# Designing a minibinder against a Campylobacterales peptidyl-prolyl cis-trans isomerase

Target sequence: MLVTKNCIVTIDYHINDTEGNLLHEEKESLSYLHGDYGQLFNGVEEALEGKKVGDTFKVALSSDQTFGEYDPELLVTENISELPADLHVGMEIDGYMEDDDEDVIIYTVKEIKGKKAIMDGNHPLAGMDLVFEGTVLDIHEADAKTIQEVLENDTYEV

Starting binder: RFKWREREKGRVFILAQKWFEARLVDDEIKVYRRKKNSPRYKRYVFPLDSDNPLVERFRQLLER

The two are predicted to dock like this:
Amino acid sequence: MLVTKNCIVTIDYHINDTEGNLLHEEKESLSYLHGDYGQLFNGVEEALEGKKVGDTFKVALSSDQTFGEYDPELLVTENISELPADLHVGMEIDGYMEDDDEDVIIYTVKEIKGKKAIMDGNHPLAGMDLVFEGTVLDIHEADAKTIQEVLENDTYEV
Amino acid sequence: RFKWREREKGRVFILAQKWFEARLVDDEIKVYRRKKNSPRYKRYVFPLDSDNPLVERFRQLLER
């Protein structure tokens, strides 16, 4: 069976930078619905098309094909008095508008200086060109119920 | 106005490559789904016993 539209594909993978340094190794296998449903980056799906179980894949993707460019406006400084208690470096904090608390930017505390904290709302890999590499572990056809559930989940983004 | 809240630490069982991340925190599954071409995430909170198909998928992964 080959990776094609409406297959559930299971992979392992890791992410390197363009110099071969490991940036991320996924600890669990990842399963997704293949066919441009938005569950995996299009460039990775393209690299997986026509592969079979046991095949490896390797693809280089630019930042605009993955997590986007780094945005310096997402690096903010805030008074500790405005932030949650027990603040520490590496803490993750939701930033949201009071009238829309389901739509957030996830900030990571990068530095605490005196009464201020520097926080970064960028994805950790934003601005980076990345190399995805892994192996196809399993392929099976999705049933109509599964496809419908994936389609319904995409409507929550509006 | 713009507000801050601690994002609860939980066990991350699915690291979404493009779109979402799920966390188990106490009896709730918190799903953050990244909006296309945006730094913003839509946050969903489901009780662990929810009948929502999304929750069933994550519950199965968490039990492994």

All structures here are computed rather than measured, and each outcome reflects a model's assessment of the interface.

## 1. What does R5Y/Y41F/K42R do to the starting binder?

It ranks far lower, so the starting binder remains the baseline. The binder's R5, on strand 1, forms a salt bridge with target D94 and hydrogen-bonds to the backbone of target D101. On strand 5, Y41 rests against target I106 and K42 pairs with target E102. The variant has no reliable placement. Losing the charge at position 5 is a plausible cause, though the three changes cannot be separated.

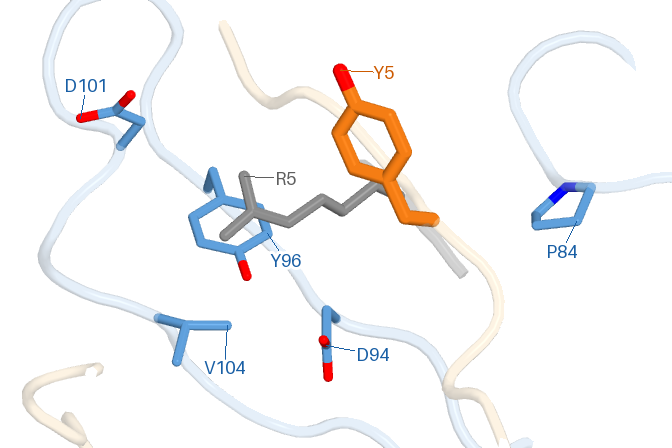
R5Y near target D94, Y96 and D101, with the old side chain gray, the new one orange and target residues blue. Only one of the repeated predictions is pictured each time, with dashes for its possible hydrogen bonds; a bond that most other predictions lack is treated as absent in the text.

## 2. How does R5M/Q17E/K35F fare?

This variant is much less likely to bind, by the model, which cannot dock it with confidence. The binder's loop residue Q17 only grazed target L30, but R5 and loop residue K35 formed salt bridges with target D94 and D103. Removing two positive charges and adding a negative one probably suits this acidic surface poorly.

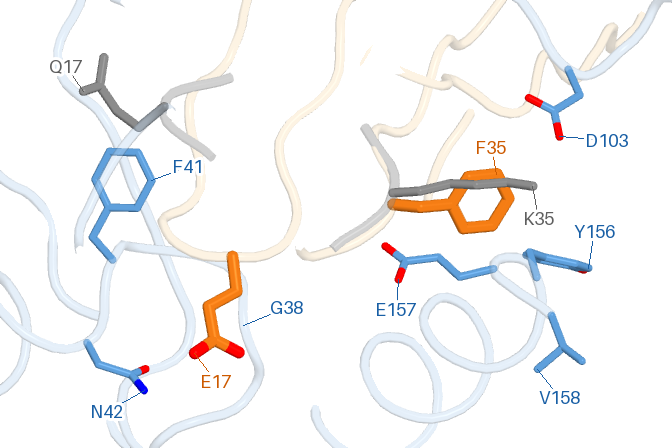
Q17E and K35F, overlaid on the earlier pose, with target F41, N42 and D103.

## 3. What comes of R5Y/K35E/R40K?

It underperforms badly in silico, with no dependable pose. The binder again loses R5, while E35 puts an acid where lysine paired with target D103, which could turn attraction into repulsion. The loop change R40K keeps its charge but shortens a side chain that lay against target D103 and I105.

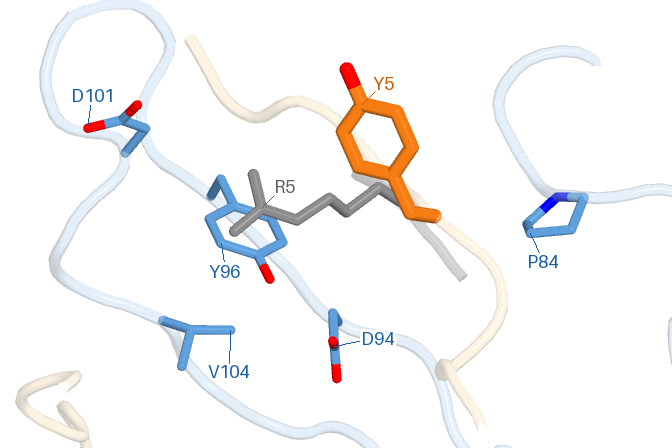
R5Y beside target D94, Y96 and D101.

## 4. Where does R5M/L15F/R34K rank?

Below the baseline. The binder's M5 keeps the backbone bond to target D94 and touches target Y96, but methionine cannot form a salt bridge. On strand 4, K34 meets target H123 in place of arginine's hydrogen bond to the target F67 backbone. Binder position 15, on strand 2, makes no lasting contact either way. The strand pairing can thus survive without R5, though the lost polar contacts may be costly.

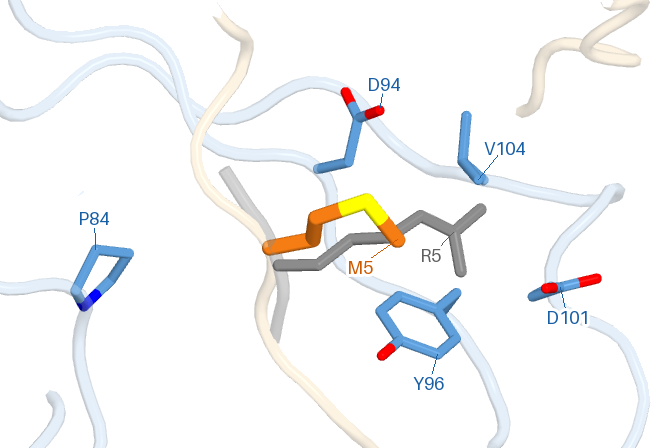
R5M with target D94, Y96 and D101.

## 5. What is the effect of Q17E/K35R/L48D?

It is predicted to diminish binding. The binder's R35 keeps the salt bridge to target D103, E17 only brushes target F41 and N42, and D48 sits in a loop without stable target contact. The pose moves, and binder R23 loses its salt bridge to target E92. Two added acids may be unwelcome on this target, but the contacts single out no cause.

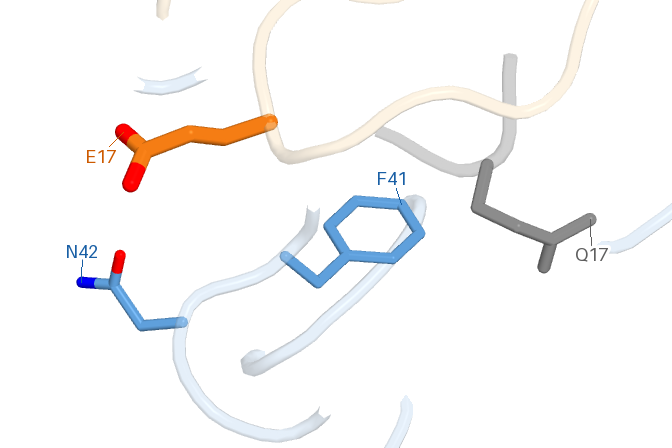
Q17E near target F41 and N42, with the old binder overlaid on the new pose.

## 6. How does the model judge F2Y/R5Q/Y32F?

It ranks the variant far lower and finds no convincing pose. The binder's F2, on strand 1, lay across target G95, Y96 and M97, and now gains a hydroxyl. Y32, on strand 4, loses the hydroxyl that can hydrogen-bond to target D94, while Q5 is polar but uncharged. Stripping two side-chain interactions from the same aspartate may explain the drop.

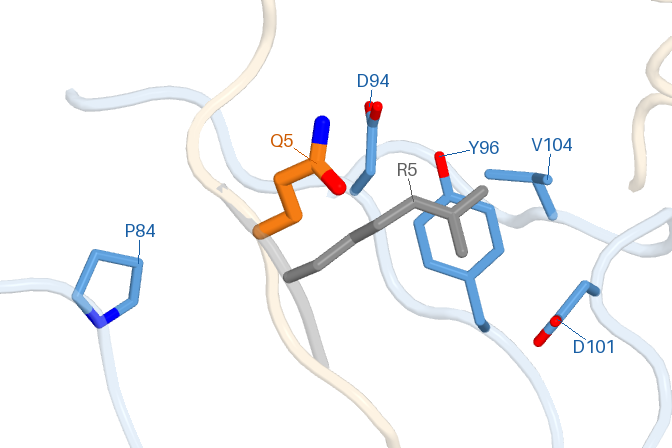
R5Q alongside target D94, Y96 and D101.

## 7. What happens with F13Y/K18E/R34N?

The combination is predicted to be very damaging, and its placement is uncertain. The binder's F13, on strand 2, hardly reached target E28. K18, on strand 3, leaned on target F41, and R34 bonded to the target F67 backbone. The charge reversal at position 18 is one suspect on so acidic a target, but no change is tested alone.

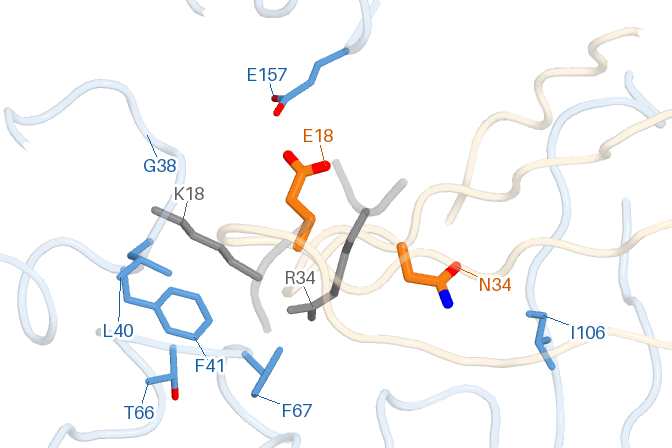
K18E and R34N near target L40, F41, F67 and E157.

## 8. What does Q17V/K18V/R34L do?

It is predicted to be tolerated, ranking about level with the baseline, which stays. The binder's V17 meets target Y13, V18 and L34 both meet target F67, and W19 gains contact with target L40. New nonpolar packing may offset the lost R34 hydrogen bond, suggesting that this patch accepts hydrophobic side chains.

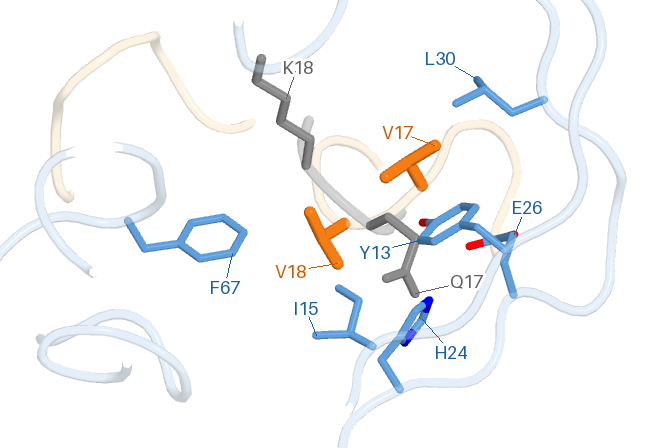
Q17V and K18V near target Y13 and F67, with the old binder overlaid on the new pose.

## 9. How does W4F/R7H/A16G compare?

It outperforms the starting binder in silico and becomes the baseline. On strand 1, the binder's F4 gives up tryptophan's hydrogen bond to target E78 but fills the same site, lined by target L83, I93, Y107 and M119. In the next loop, H7 trades a salt bridge with target E92 for a hydrogen bond to target D94 and packing on target I93.

The binder's loop residue G16 gains a backbone bond with target Q39, perhaps because glycine allows a turn that alanine resists. Nearby, binder I14, Q17 and W19 pick up contacts with target Y13, F41 and F67. Credit belongs to the three changes jointly.

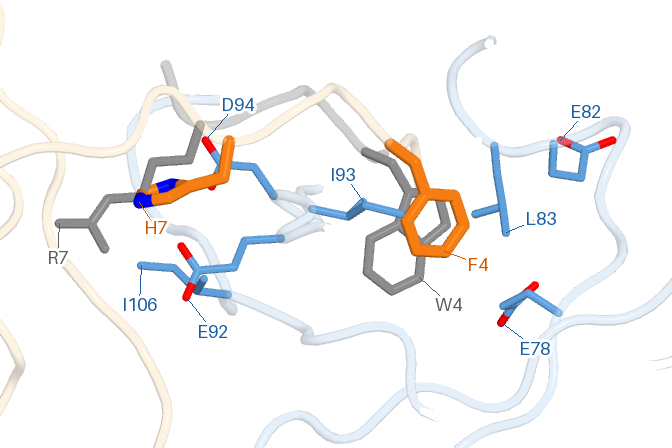
W4F and R7H with target E78, L83, E92, I93 and D94.

## 10. What follows from R11W/Y32K/R43H?

Predicted binding falls sharply. The binder's K32 makes a salt bridge with target D94 but loses the ring's packing on target D94 and V104, so charge may be a poor substitute for shape here. On strand 5, H43 still touches target E102 but loses the backbone-to-backbone bond with it. W11, on strand 2, finds no lasting contact where arginine skimmed target E26 to E28.

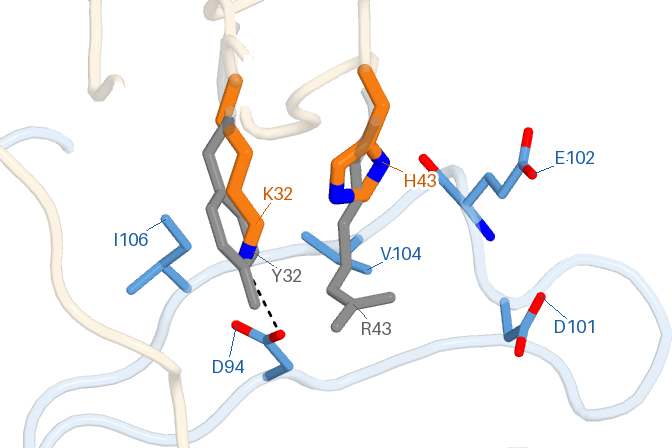
R43H and Y32K with target D94, E102 and V104.

## 11. How does R1H/F4H/Y41I turn out?

It ranks well below the baseline. The binder's H4 bonds to the target E82 backbone but no longer reaches target G95, Y107 or M119; a smaller, polar ring probably fills this largely nonpolar site poorly. At the binder's N-terminus, H1 keeps the backbone bond to target E98 but lacks arginine's salt bridge to target E82. I41 retains tyrosine's contacts with target V104 and I106.

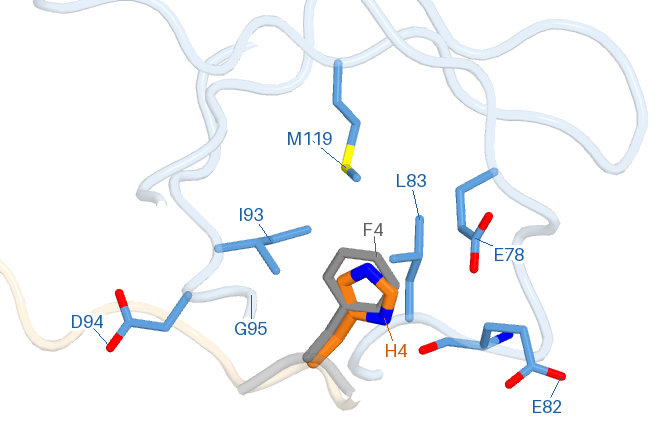
F4H among target E82, L83, I93 and M119.

## 12. What is predicted for E21G/Y41I/R64H?

A large loss of binding. The binder's G21 removes an acid close to target E92, but glycine may destabilize strand 3. The C-terminal H64 loses a salt bridge to target E28. Binder I41 keeps its contacts, yet W19 loses its packing on target F67 and H123. Both Y41I variants lose the F67 contact, hinting that tyrosine supports the neighboring interface.

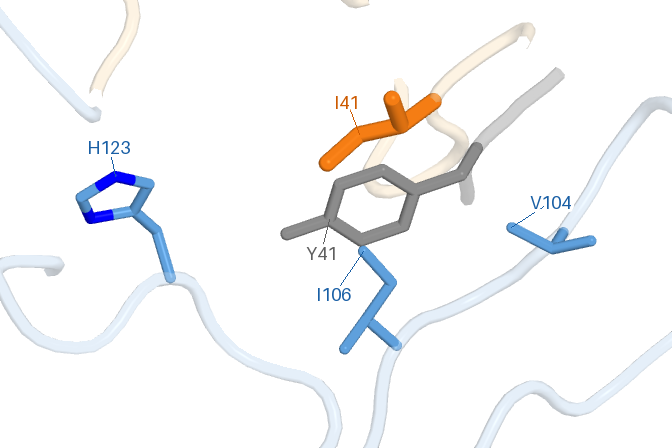
Y41I near target V104, I106 and H123.

## 13. Where does F4R/R5M/R64H land?

Far below the baseline, in a shifted pose. The binder's R4 leaves the nonpolar site to pair with target D101, while M5 moves onto target L83. Binder E6 takes over the backbone bond to target D94, so strand 1 appears to slip by one residue. Swapping its hydrophobic and charged positions probably favors that slip. Binder H64 again lacks the salt bridge to target E28.

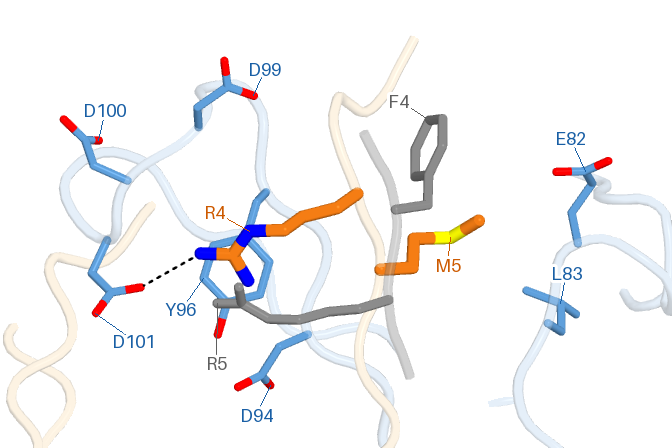
F4R and R5M near target L83, Y96 and D101, with the old binder overlaid on the new pose.

## 14. What does the model make of E6K/Q17M/R40S?

This variant is less likely to bind, by the model. On strand 1, the binder's K6 touches target P84 and M91 just as glutamate did. M17 nestles among target Y13, L40, F41, V44 and F132 but loses hydrogen bonds to target G38 and Q39. S40 replaces a salt bridge to target D103 with a hydrogen bond and leaves target I105. These losses may outweigh the added packing.

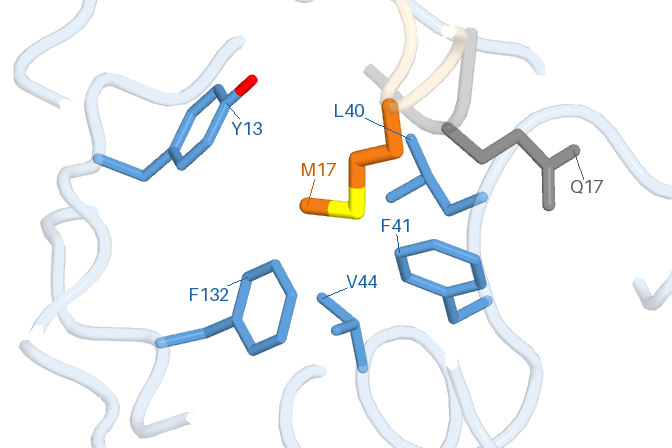
Q17M among target Y13, L40, F41, V44 and F132, with the old binder overlaid on the new pose.

## 15. How does K9L/L15R/Y41F perform?

It underperforms heavily in silico. The binder's loop residue L9 loses lysine's salt bridge with target E92, while R15 gains salt bridges with target E26 and E28. F41 on the binder keeps the same contacts with target V104 and I106. The contacts do not explain so large a drop, though Y41 has again been replaced.

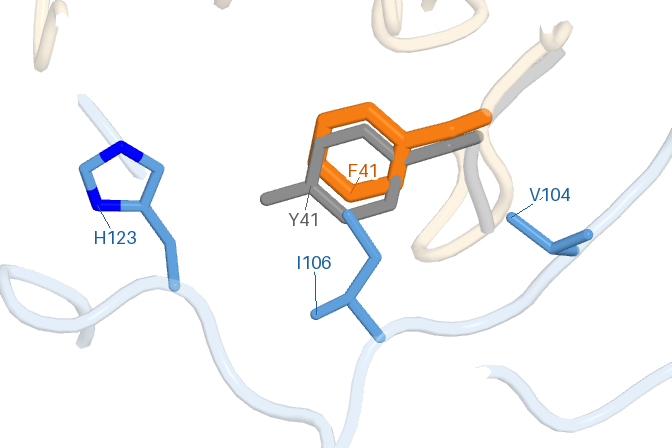
Y41F beside target V104, I106 and H123.

## 16. What does Q17R/W19Y/R34N do?

It is predicted to boost binding and becomes the new baseline. The binder's R17 loses a hydrogen bond to target G38 but keeps the backbone bond to target Q39, and its long side chain lies along target Q39, L40 and F41. On strand 3, Y19 holds target F67 and H123 and touches P124 in place of L125.

Binder N34 stays against target H123 without arginine's bond to target F67. R34N was also in variant 7, so it evidently does not decide the outcome alone. A better joint fit over these target loops is a reasonable inference.

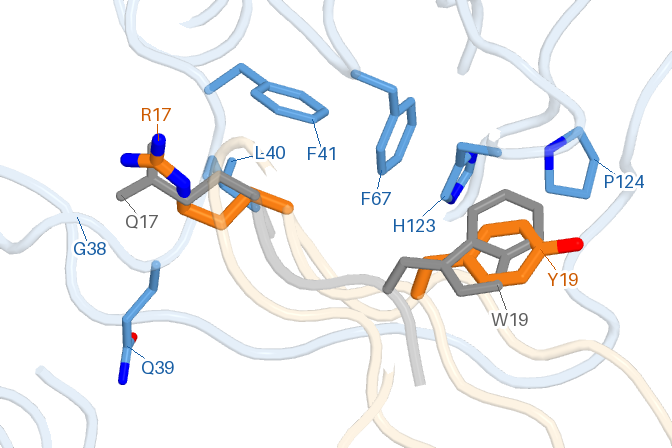
Q17R and W19Y with target Q39, L40, F41, F67, H123 and P124.

## 17. What results from F2W/E21K/Y41M?

The variant ranks lower, even though the binder's K21 turns a like-charge pairing with target E92 into a salt bridge. The bulkier W2 stays on target G95, Y96 and M97 but loses target Y107. M41 preserves the contacts with target V104 and I106. Every variant replacing binder Y41 has lost ground, although always alongside other changes.

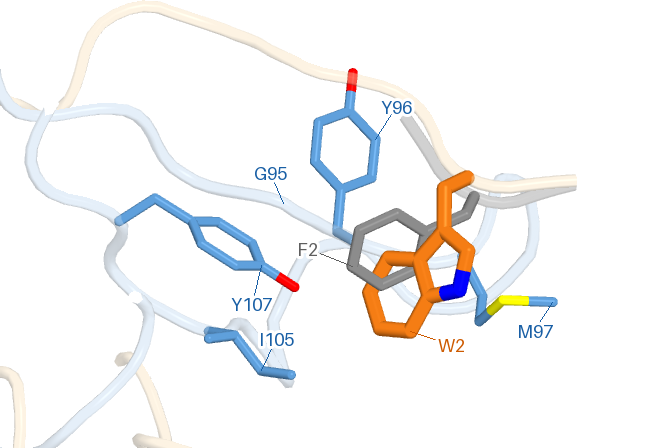
F2W with target G95, Y96, M97 and Y107.

## 18. How does R1H/F20Y/R43M fare?

It is predicted to be advantageous and takes over as the baseline. On strand 3, the binder's Y20 reaches target V158, where phenylalanine had no stable contact. H1 loses the salt bridge to target E82 but adds a hydrogen bond with target E98. M43 keeps the backbone pairing and packing with target E102, so charge seems dispensable there. No single change can claim the gain, but R1H now looks an unlikely explanation for variant 11's drop.

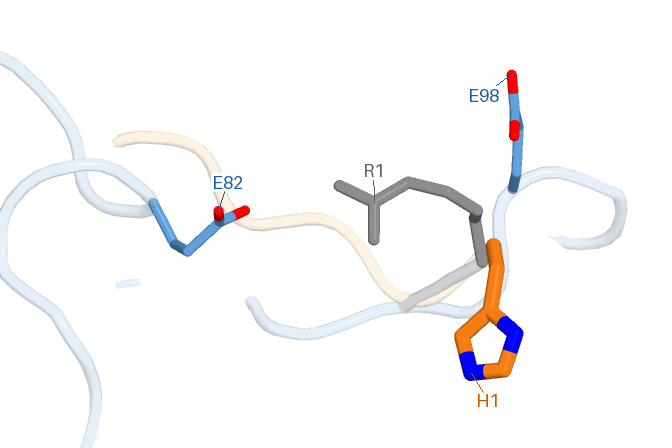
R1H with target E82 and E98.

## 19. What is the effect of F2R/K18Y/M43R?

It ranks about the same, and the baseline stands. The binder's R2 exchanges packing on target G95, Y96 and M97 for a salt bridge with target E78. Y18 trades a salt bridge with target E157 for contacts with target D154 and Y156, while R43 meets target E102 as methionine did. Gains and losses appear to cancel.

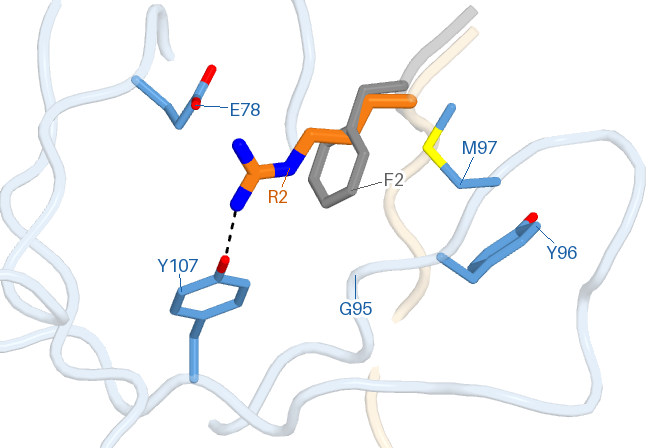
F2R near target E78, G95, Y96 and M97.

## What does this target want from a binder?

The best design is variant 18, which carries W4F/R7H/A16G, Q17R/W19Y/R34N and R1H/F20Y/R43M. It ranks far above the starting binder, and its interface is predicted with confidence.

Final binder: HFKFREHEKGRVFILGRKYYEARLVDDEIKVYRNKKNSPRYKMYVFPLDSDNPLVERFRQLLER

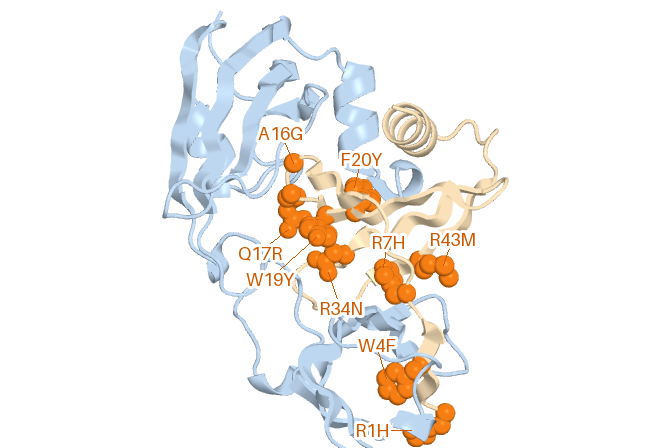
The final complex, with the target pale blue, the binder pale orange and side chains that differ from the start as orange spheres.

The predictions favor backbone pairing at two places: binder residues 1 to 7 along target E92 to E98, and binder 41 and 43 along target V104 and E102. Position 4 suits a nonpolar ring, preferably phenylalanine, against target L83, I93, Y107 and M119. Target D94 is best served by binder R5, H7 and Y32, and the acidic target residues E92, E102 and D103 by binder K9, K42, K35 and R40. Tyrosine is favored at binder 41, for reasons its direct contacts leave unclear.

A second patch favors binder G16 and R17 beside target Q39 to F41, with Y19 and N34 at target H123 and Y20 at target V158. Binder positions 2, 18 and 43 accept more than one kind of side chain.

The predictions argue against replacing binder R5 or Y41, putting histidine or arginine at position 4, and adding acids at 17, 18 or 35. A new salt bridge is no guarantee of a higher rank. Because changes always come in threes, these preferences are inferences from patterns across variants.